# Antibody substitutions against a metallo-endopeptidase

The target is a lysine-specific metallo-endopeptidase domain-containing protein from Pseudomonadota: MRWARQRAIWIAKNIPSADVYFRNITAGSRSLTALLADSNIWVNFHATLNDFGVTPGAAGFATECAIGPSAFRIGRWTVLATLIHELAHCNGAPGGASTAAEDALPHCGLGTLTEFRTGVDDPHSPYTPGLSG

The starting antibody Fv: VH: DVQLQESGPSLVKPSQTLSLTCSVTGDSSKVKAASWIRKFPGNRLEYMGYVTYDGDTYYNPSLKSRISITRDTSKNQYYLDLNSVTTEDTATYYCANLLLEYWGQGTLVTVSA VL: DIVLTQSPATLSVTPGNSVSLSCRASQSVGKMLHWYQQKSHESPRLLIKYISRRESGIPSRFRGRGRGTRFRLSINSVETEDFGMYFCQQGFGEPMTFGGGTKLEIK

Predicted structure:
């Protein structure tokens, strides 16, 4: 988690498309920079979660989300991608059939969670060279 | 469904200000920020700039200080002002959402004496 | 500005044949490379976003691929409705930029 949060902060500072996307998810959405600075947003580990992550709530802003062990088993780039995806939900991205939270990832220079699961993208080699860890 | 529609004059004289309106109808929640794009004769597309939901703007440096993009969220309208136009500004002007997923029909503006 | 170079400028094809259009970026654009179609007297239509994701309603004969600075749009078995201009667009750098376009025309 610590590494993933530090890399997300670097993304927000160095990849302008990330903050532009996050500010425009829905009415009242904030930049990725602002979300990462908000001490009222909690990102937890969920030991029994079968998915990469979850943000409780059907449609709206949330102050809590969780990341599961399957993201950690794949690697730290998948944890980072999961963190950004769940922060998009905390920022108002709808769940279900919507791609709004998944689309946050290419705006951050990353592959999507679907691509990580299907092997379409390398979870250890993100698209943008500046995101190496 | 969402529809975007550009409106404004089709003819503007050099040195005047070109002013266009983008009206959003239907599911306006799909257009929370707007972009303006123009297509010159010869098929060159130029991204002009955007205004976000919270009022921040970005303007292409190629337009320098000549451009202003504004919004009225209560009317679901977005506005383009381009100052001090020349014949080089003759183009078809489009509005679109921020991510360029939904486009208006476009309006041809000719700058001529 | 990130320059997108499309080739060829014009591509003549008989309906039923397959084609591939090229877009090269002057620097890496990650996955932020998108493809548009514009037919005469119409506005641009988003075909493919994020290199390879077809928009809703786009036929499967359109496929995108690429990474880094080199991208391609393939159209398998071109239909008469496919003729027109094709543009690539990058949204990674500011300003967003478009390629010069490829005109797909009947042979």

All structures and binding outcomes here are computed predictions, not measurements. Numbering is sequential along each chain; antibody residues are marked VH or VL, and unmarked residues are the target's.

## Around Asn24 and His107

Q: In the first step, VH Thr52, which lies against Asn24, changes to Asn, and VL Met32, resting on Pro106 and His107, to Leu. What happens?

A: The modelled interaction gets stronger, and this becomes the running best. VL Leu32 keeps both contacts, while VH Asn52 hydrogen-bonds to Asn24. Pairing two amides may help, although neither substitution is tested alone.

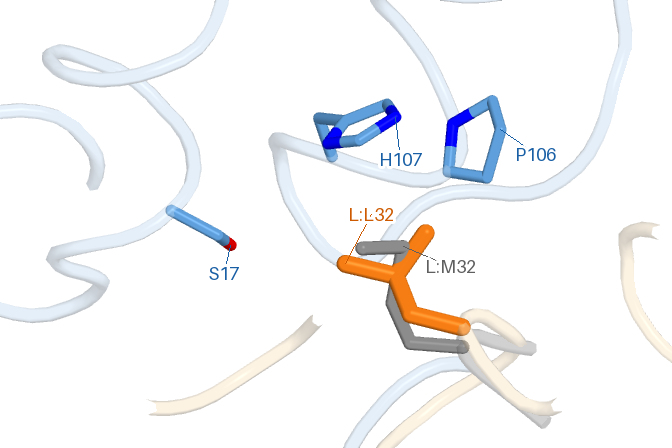
VL Met32 to Leu beside Ser17, Pro106 and His107, with the old side chain gray, the new one orange and target residues blue. Each close-up shows one of several predicted models, with close polar atoms joined by dashes; the description keeps to bonds found in a majority of the models.

Q: VL Tyr50, in CDR-L2, covers Asp103, Pro106 and His107 and hydrogen-bonds to His107. What follows from VL Tyr50 to Asn with VL Leu32 to Thr, on the same helix?

A: The modelled interaction weakens. VL Thr32 still meets Pro106 and His107, but VL Asn50 reaches only Pro106, probably being too short to replace the ring.

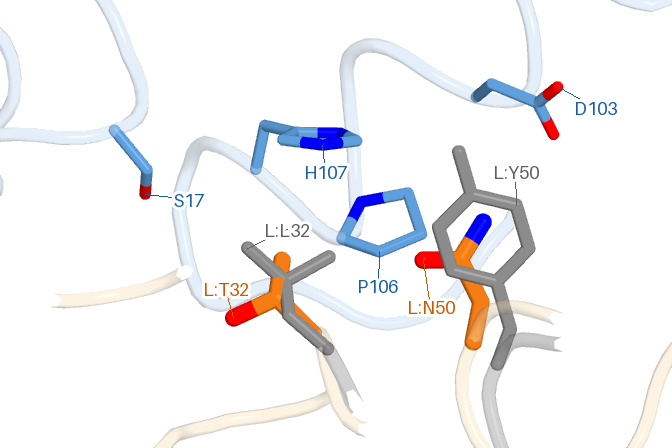
VL Tyr50 to Asn and VL Leu32 to Thr, with Ser17, Asp103, Pro106 and His107.

Q: VH Tyr53 touches Thr26 and Ala27, and VL Leu32 touches Pro106 and His107. What if both become Gln?

A: The predicted interaction is weaker, so the running best stays. VH Gln53 hydrogen-bonds to the Ala27 backbone but leaves Thr26, and VL Gln32 adds bonds to Ser17 and His107. These may not repay the cost of taking polar groups out of water.

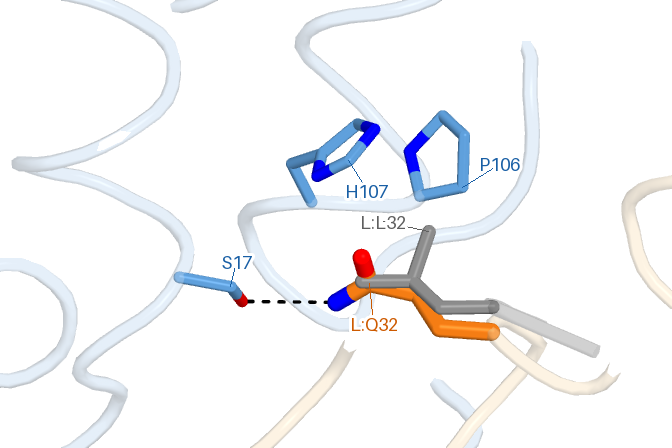
VL Leu32 to Gln, with Ser17, Pro106 and His107.

## The light-chain loops and their neighbours

Q: VL Arg53 forms a salt bridge with Asp103, and VL Phe92, in CDR-L3, sits on Ile15. How do VL Arg53 to Lys and VL Phe92 to Tyr fare?

A: They strengthen the modelled interaction and are carried forward. VL Tyr92 rests on Pro16, while VL Lys53 only grazes Thr99 and Asp103. Aromatic rings suit proline, but with a salt bridge gone, the contacts do not clearly explain the gain.

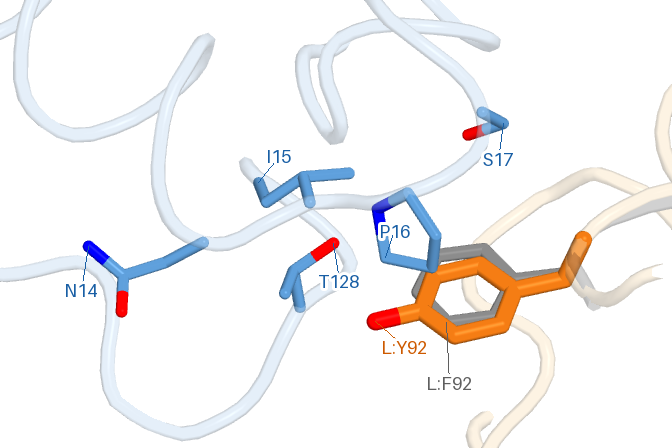
VL Phe92 to Tyr, with Ile15, Pro16 and Ser17.

Q: VL Ser28 has no lasting target contact, whereas VL Tyr50 spans Asp103, Pro106 and His107. What comes of VL Ser28 to Ile with VL Tyr50 to Leu?

A: The modelled interaction becomes much weaker. No reliable binding arrangement emerges, so there are no contacts to interpret; losing the tyrosine is a plausible cause.

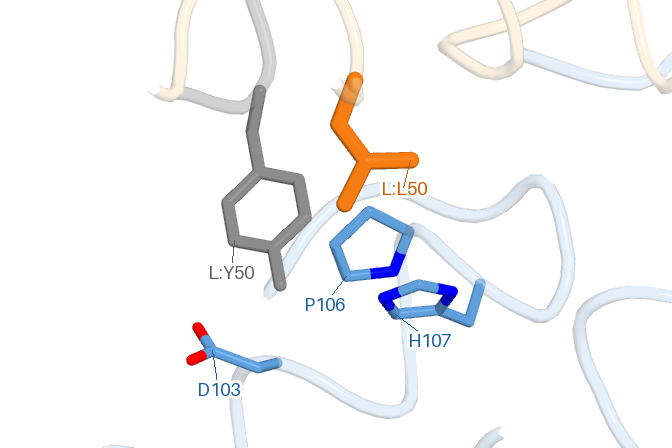
VL Tyr50 to Leu, with Asp103, Pro106 and His107.

Q: VL Lys31 touches Pro106 and Tyr127 and pairs with Glu115. Suppose it becomes Trp, alongside VL Leu32 to Gln (on Pro106 and His107), VL Lys53 to Tyr (near Asp103) and VL Tyr92 to Ile (on Pro16)?

A: A much weaker interaction is predicted. VL Trp31 spreads across Gly109 to Gly111, His124 and Pro126. VL Gln32 bonds to Ser17 and His107, VL Tyr53 bonds to Thr112, and VL Ile92 meets Ile15. However, the antibody shifts and VH Tyr50 and VH Tyr53 lose Asn24, which may outweigh the new contacts.

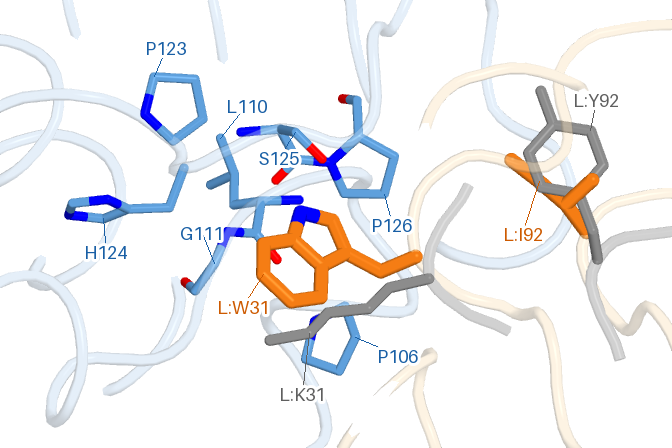
VL Lys31 to Trp and VL Tyr92 to Ile, with Pro106, Leu110, Gly111, His124 and Pro126.

Q: This step changes VL Lys31, still paired with Glu115, to Phe. It adds VH Ser29 to Arg (no stable contact), VH Tyr53 to Gly (along Asn24 to Ala27) and VH Leu98 to Phe (on Asn24). What is the result?

A: The modelled interaction gets stronger, and all four substitutions join the running best. The antibody repositions, with VL Phe31 lying on Pro106, Gly109, Leu110 and Gly111. VH Phe98 keeps Asn24, VH Gly53 scarcely reaches Ala27, and VH Arg29 stays unengaged. VH Lys32 gains Thr26 and VH Leu99 gains Tyr21. A flat ring plausibly suits the glycine-rich loop, though the credit cannot be divided.

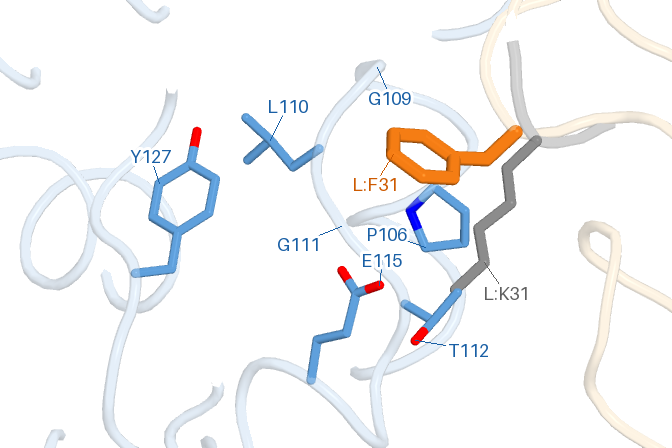
VL Lys31 to Phe, with Pro106, Gly109, Leu110, Gly111 and Glu115.

## Position 50 in each chain, and nearby loops

Q: VH Tyr50 hydrogen-bonds to Asn24, and VL Tyr50 to His107. What do VH Tyr50 to Val and VL Tyr50 to Trp do?

A: They weaken the modelled interaction. VH Val50 makes no dependable contact, and VL Trp50 keeps Asp103 and Pro106 but loses His107. Both hydrogen bonds disappear, probably costing more than CDR-H3 recovers at Val20, Tyr21 and His107.

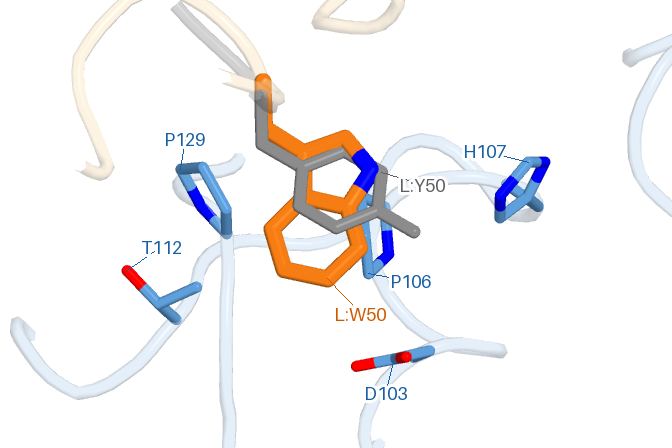
VL Tyr50 to Trp, with Asp103, Pro106 and His107.

Q: With VL Tyr50 on the His107 helix and VL Tyr92 on Pro16, what about VL Tyr50 to Met and VL Tyr92 to Glu?

A: The predicted interaction is far weaker. VL Met50 misses His107, and VL Glu92 only brushes Ile15 and Ser17. VH Asp54 and VH Asp56 also lose their salt bridges to Arg23, suggesting that the disturbance crosses the interface.

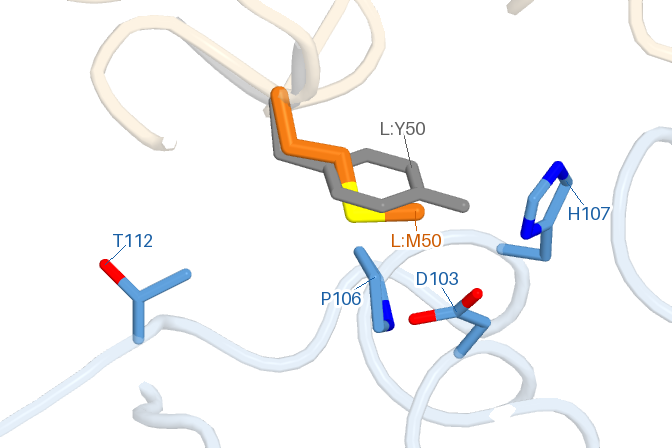
VL Tyr50 to Met, with Asp103, Pro106 and His107.

Q: VL Phe31 covers Pro106 and the Gly109 loop, and VH Gly53 hardly meets Ala27. How do VL Phe31 to Glu and VH Gly53 to Tyr fare, together with VH Ala34 to Leu and VL Pro95 to Val, both without steady contacts?

A: The modelled interaction gets weaker. VH Tyr53 regains Thr26 and Ala27, but VL Glu31 keeps only Gly111 and adds a bond to the Thr112 backbone. VL Lys49 loses its salt bridge to Asp103, and VL Tyr92 slips to Ile15. A carboxylate probably covers the largely nonpolar patch poorly.

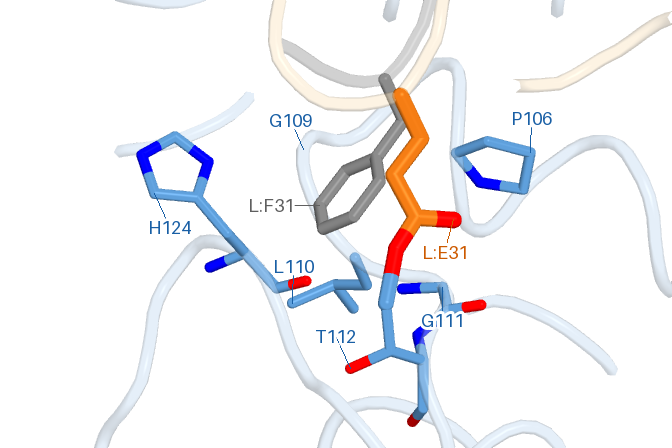
VL Phe31 to Glu, with Pro106, Gly109, Leu110, Gly111 and Thr112.

Q: VL Leu32 sits against Pro106 and His107, and VL Tyr92 against Pro16. What follows from VL Leu32 to Tyr with VL Tyr92 to Lys?

A: The modelled interaction weakens sharply, and the antibody finds no trustworthy placement. Crowding at VL position 32 or loss of the ring on Pro16 could be responsible.

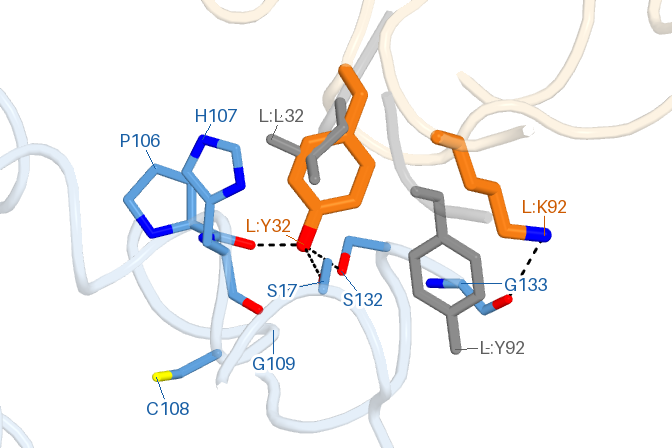
VL Leu32 to Tyr and VL Tyr92 to Lys, with Ser17, Pro106 and His107.

Q: What if VL Tyr50 to Trp, at His107, is combined with VL Tyr92 to Glu, at Pro16?

A: Here the predicted interaction is much weaker. The substituted residues lose His107 and Pro16 respectively, the antibody shifts, and VL Lys49 parts from Asp103. Each tyrosine may help hold the light chain in place.

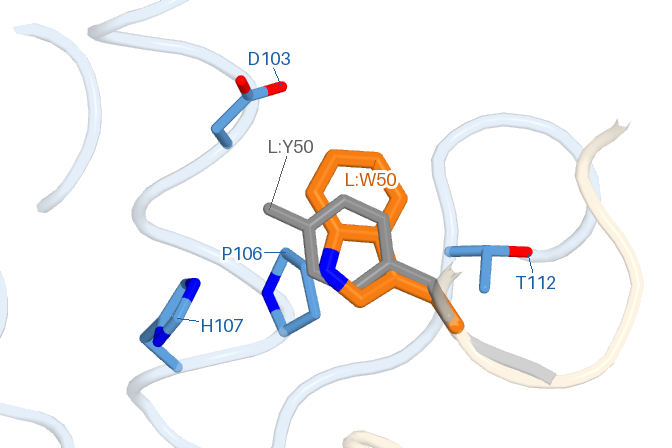
VL Tyr50 to Trp, with Asp103, Pro106 and His107.

Q: And VL Tyr92 to Glu, again at Pro16, with VH Tyr50 to Leu, at its hydrogen bond to Asn24?

A: The modelled interaction is weaker. VH Leu50 only skims Asn24, and VL Glu92 skims Ser17. The drop is smaller than in either other step with VL Glu92, hinting that keeping VL Tyr50 limits the damage.

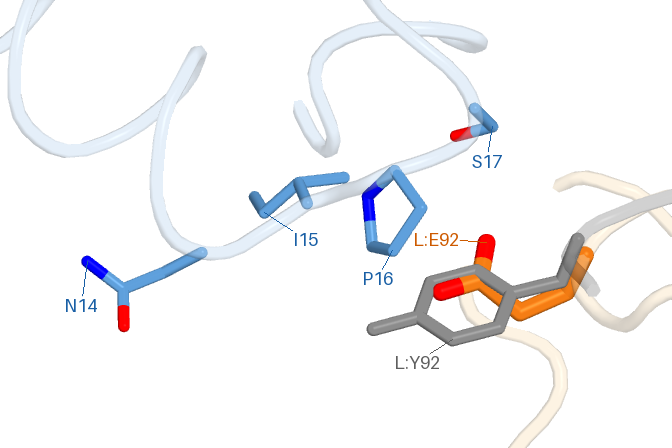
VL Tyr92 to Glu, with Ile15, Pro16 and Ser17.

## The Arg23 region and the His107 helix

Q: VH Asp54 pairs with Arg23, touches Ala27 and bonds to the Gly28 backbone. What happens with VH Asp54 to Glu and, at His107, VL Tyr50 to Phe?

A: These small changes weaken the modelled interaction. VH Glu54 keeps Ala27 and Gly28 but loses the salt bridge. VL Phe50 preserves the packing but has no hydroxyl for His107. Either the acid's length or that hydroxyl, or both, may matter.

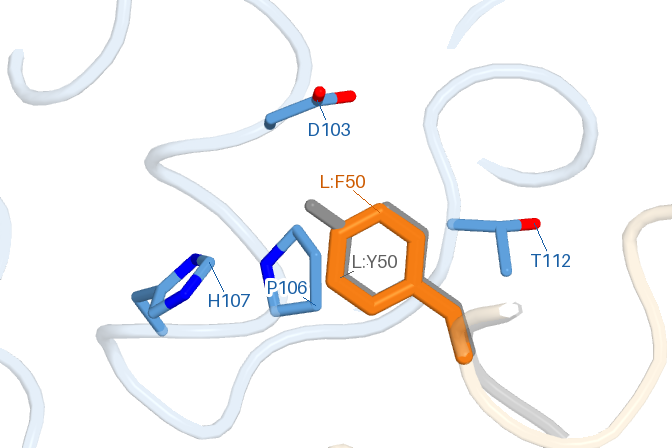
VL Tyr50 to Phe, with Asp103, Pro106 and His107.

Q: Consider VH Lys32 to Phe (on Thr26), VH Gly53 to Ile (near Ala27), VH Asp54 to Ser (paired with Arg23) and VL Tyr50 to Gln (bonded to His107). Stronger or weaker?

A: The modelled interaction gets weaker. VH Phe32 keeps Thr26, VH Ile53 meets Ala27, and VL Gln50 bonds to Asp103. Yet VL Gln50 loses His107 and both Arg23 salt bridges vanish, which likely outweighs the gains.

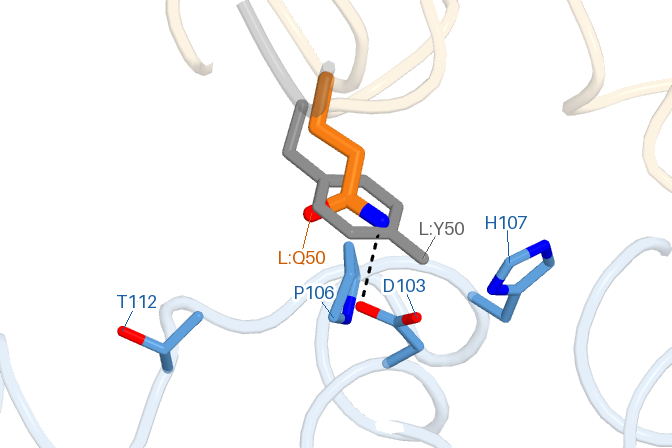
VL Tyr50 to Gln, with Asp103, Pro106 and His107.

## The whole interface

The best design comes from step seven and retains the substitutions of steps one and four. Its modelled interaction is much stronger than the starting design's, and its interface is confidently predicted.

Its sequence: VH: DVQLQESGPSLVKPSQTLSLTCSVTGDSRKVKAASWIRKFPGNRLEYMGYVNGDGDTYYNPSLKSRISITRDTSKNQYYLDLNSVTTEDTATYYCANFLLEYWGQGTLVTVSA VL: DIVLTQSPATLSVTPGNSVSLSCRASQSVGFLLHWYQQKSHESPRLLIKYISKRESGIPSRFRGRGRGTRFRLSINSVETEDFGMYFCQQGYGEPMTFGGGTKLEIK

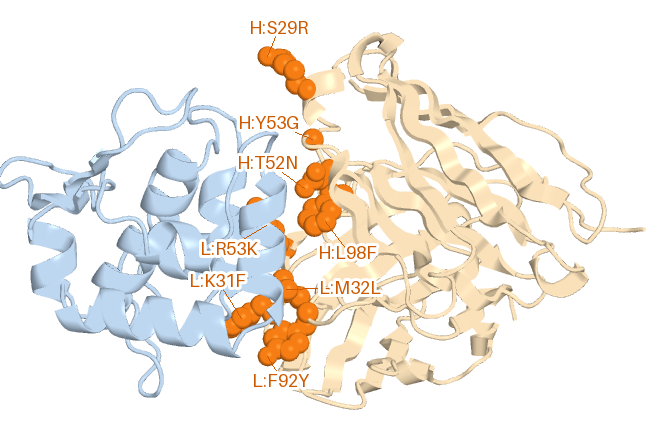
The final complex, with the target pale blue, the antibody pale orange and side chains that differ from the start as orange spheres.

Q: What does this target want from a binder?

A: On the His107 helix, the predictions favor VL Tyr50 for both packing and hydrogen bonding, a moderate-sized nonpolar residue such as VL Leu32, and VL Lys49 opposite Asp103. They favor aromatic rings nearby: VL Phe31 on the Gly109 loop and VL Tyr92 on Pro16.

Around Asn24, they favor hydrogen-bonding partners at VH Tyr50 and VH Asn52, with VH Phe98 packed alongside. Short acids, VH Asp54 and VH Asp56, suit Arg23.

They argue against replacing either Tyr50, putting a charge at VL position 92, or trading nonpolar coverage for extra hydrogen bonds. Every step changes several residues at once, so these preferences remain inferences.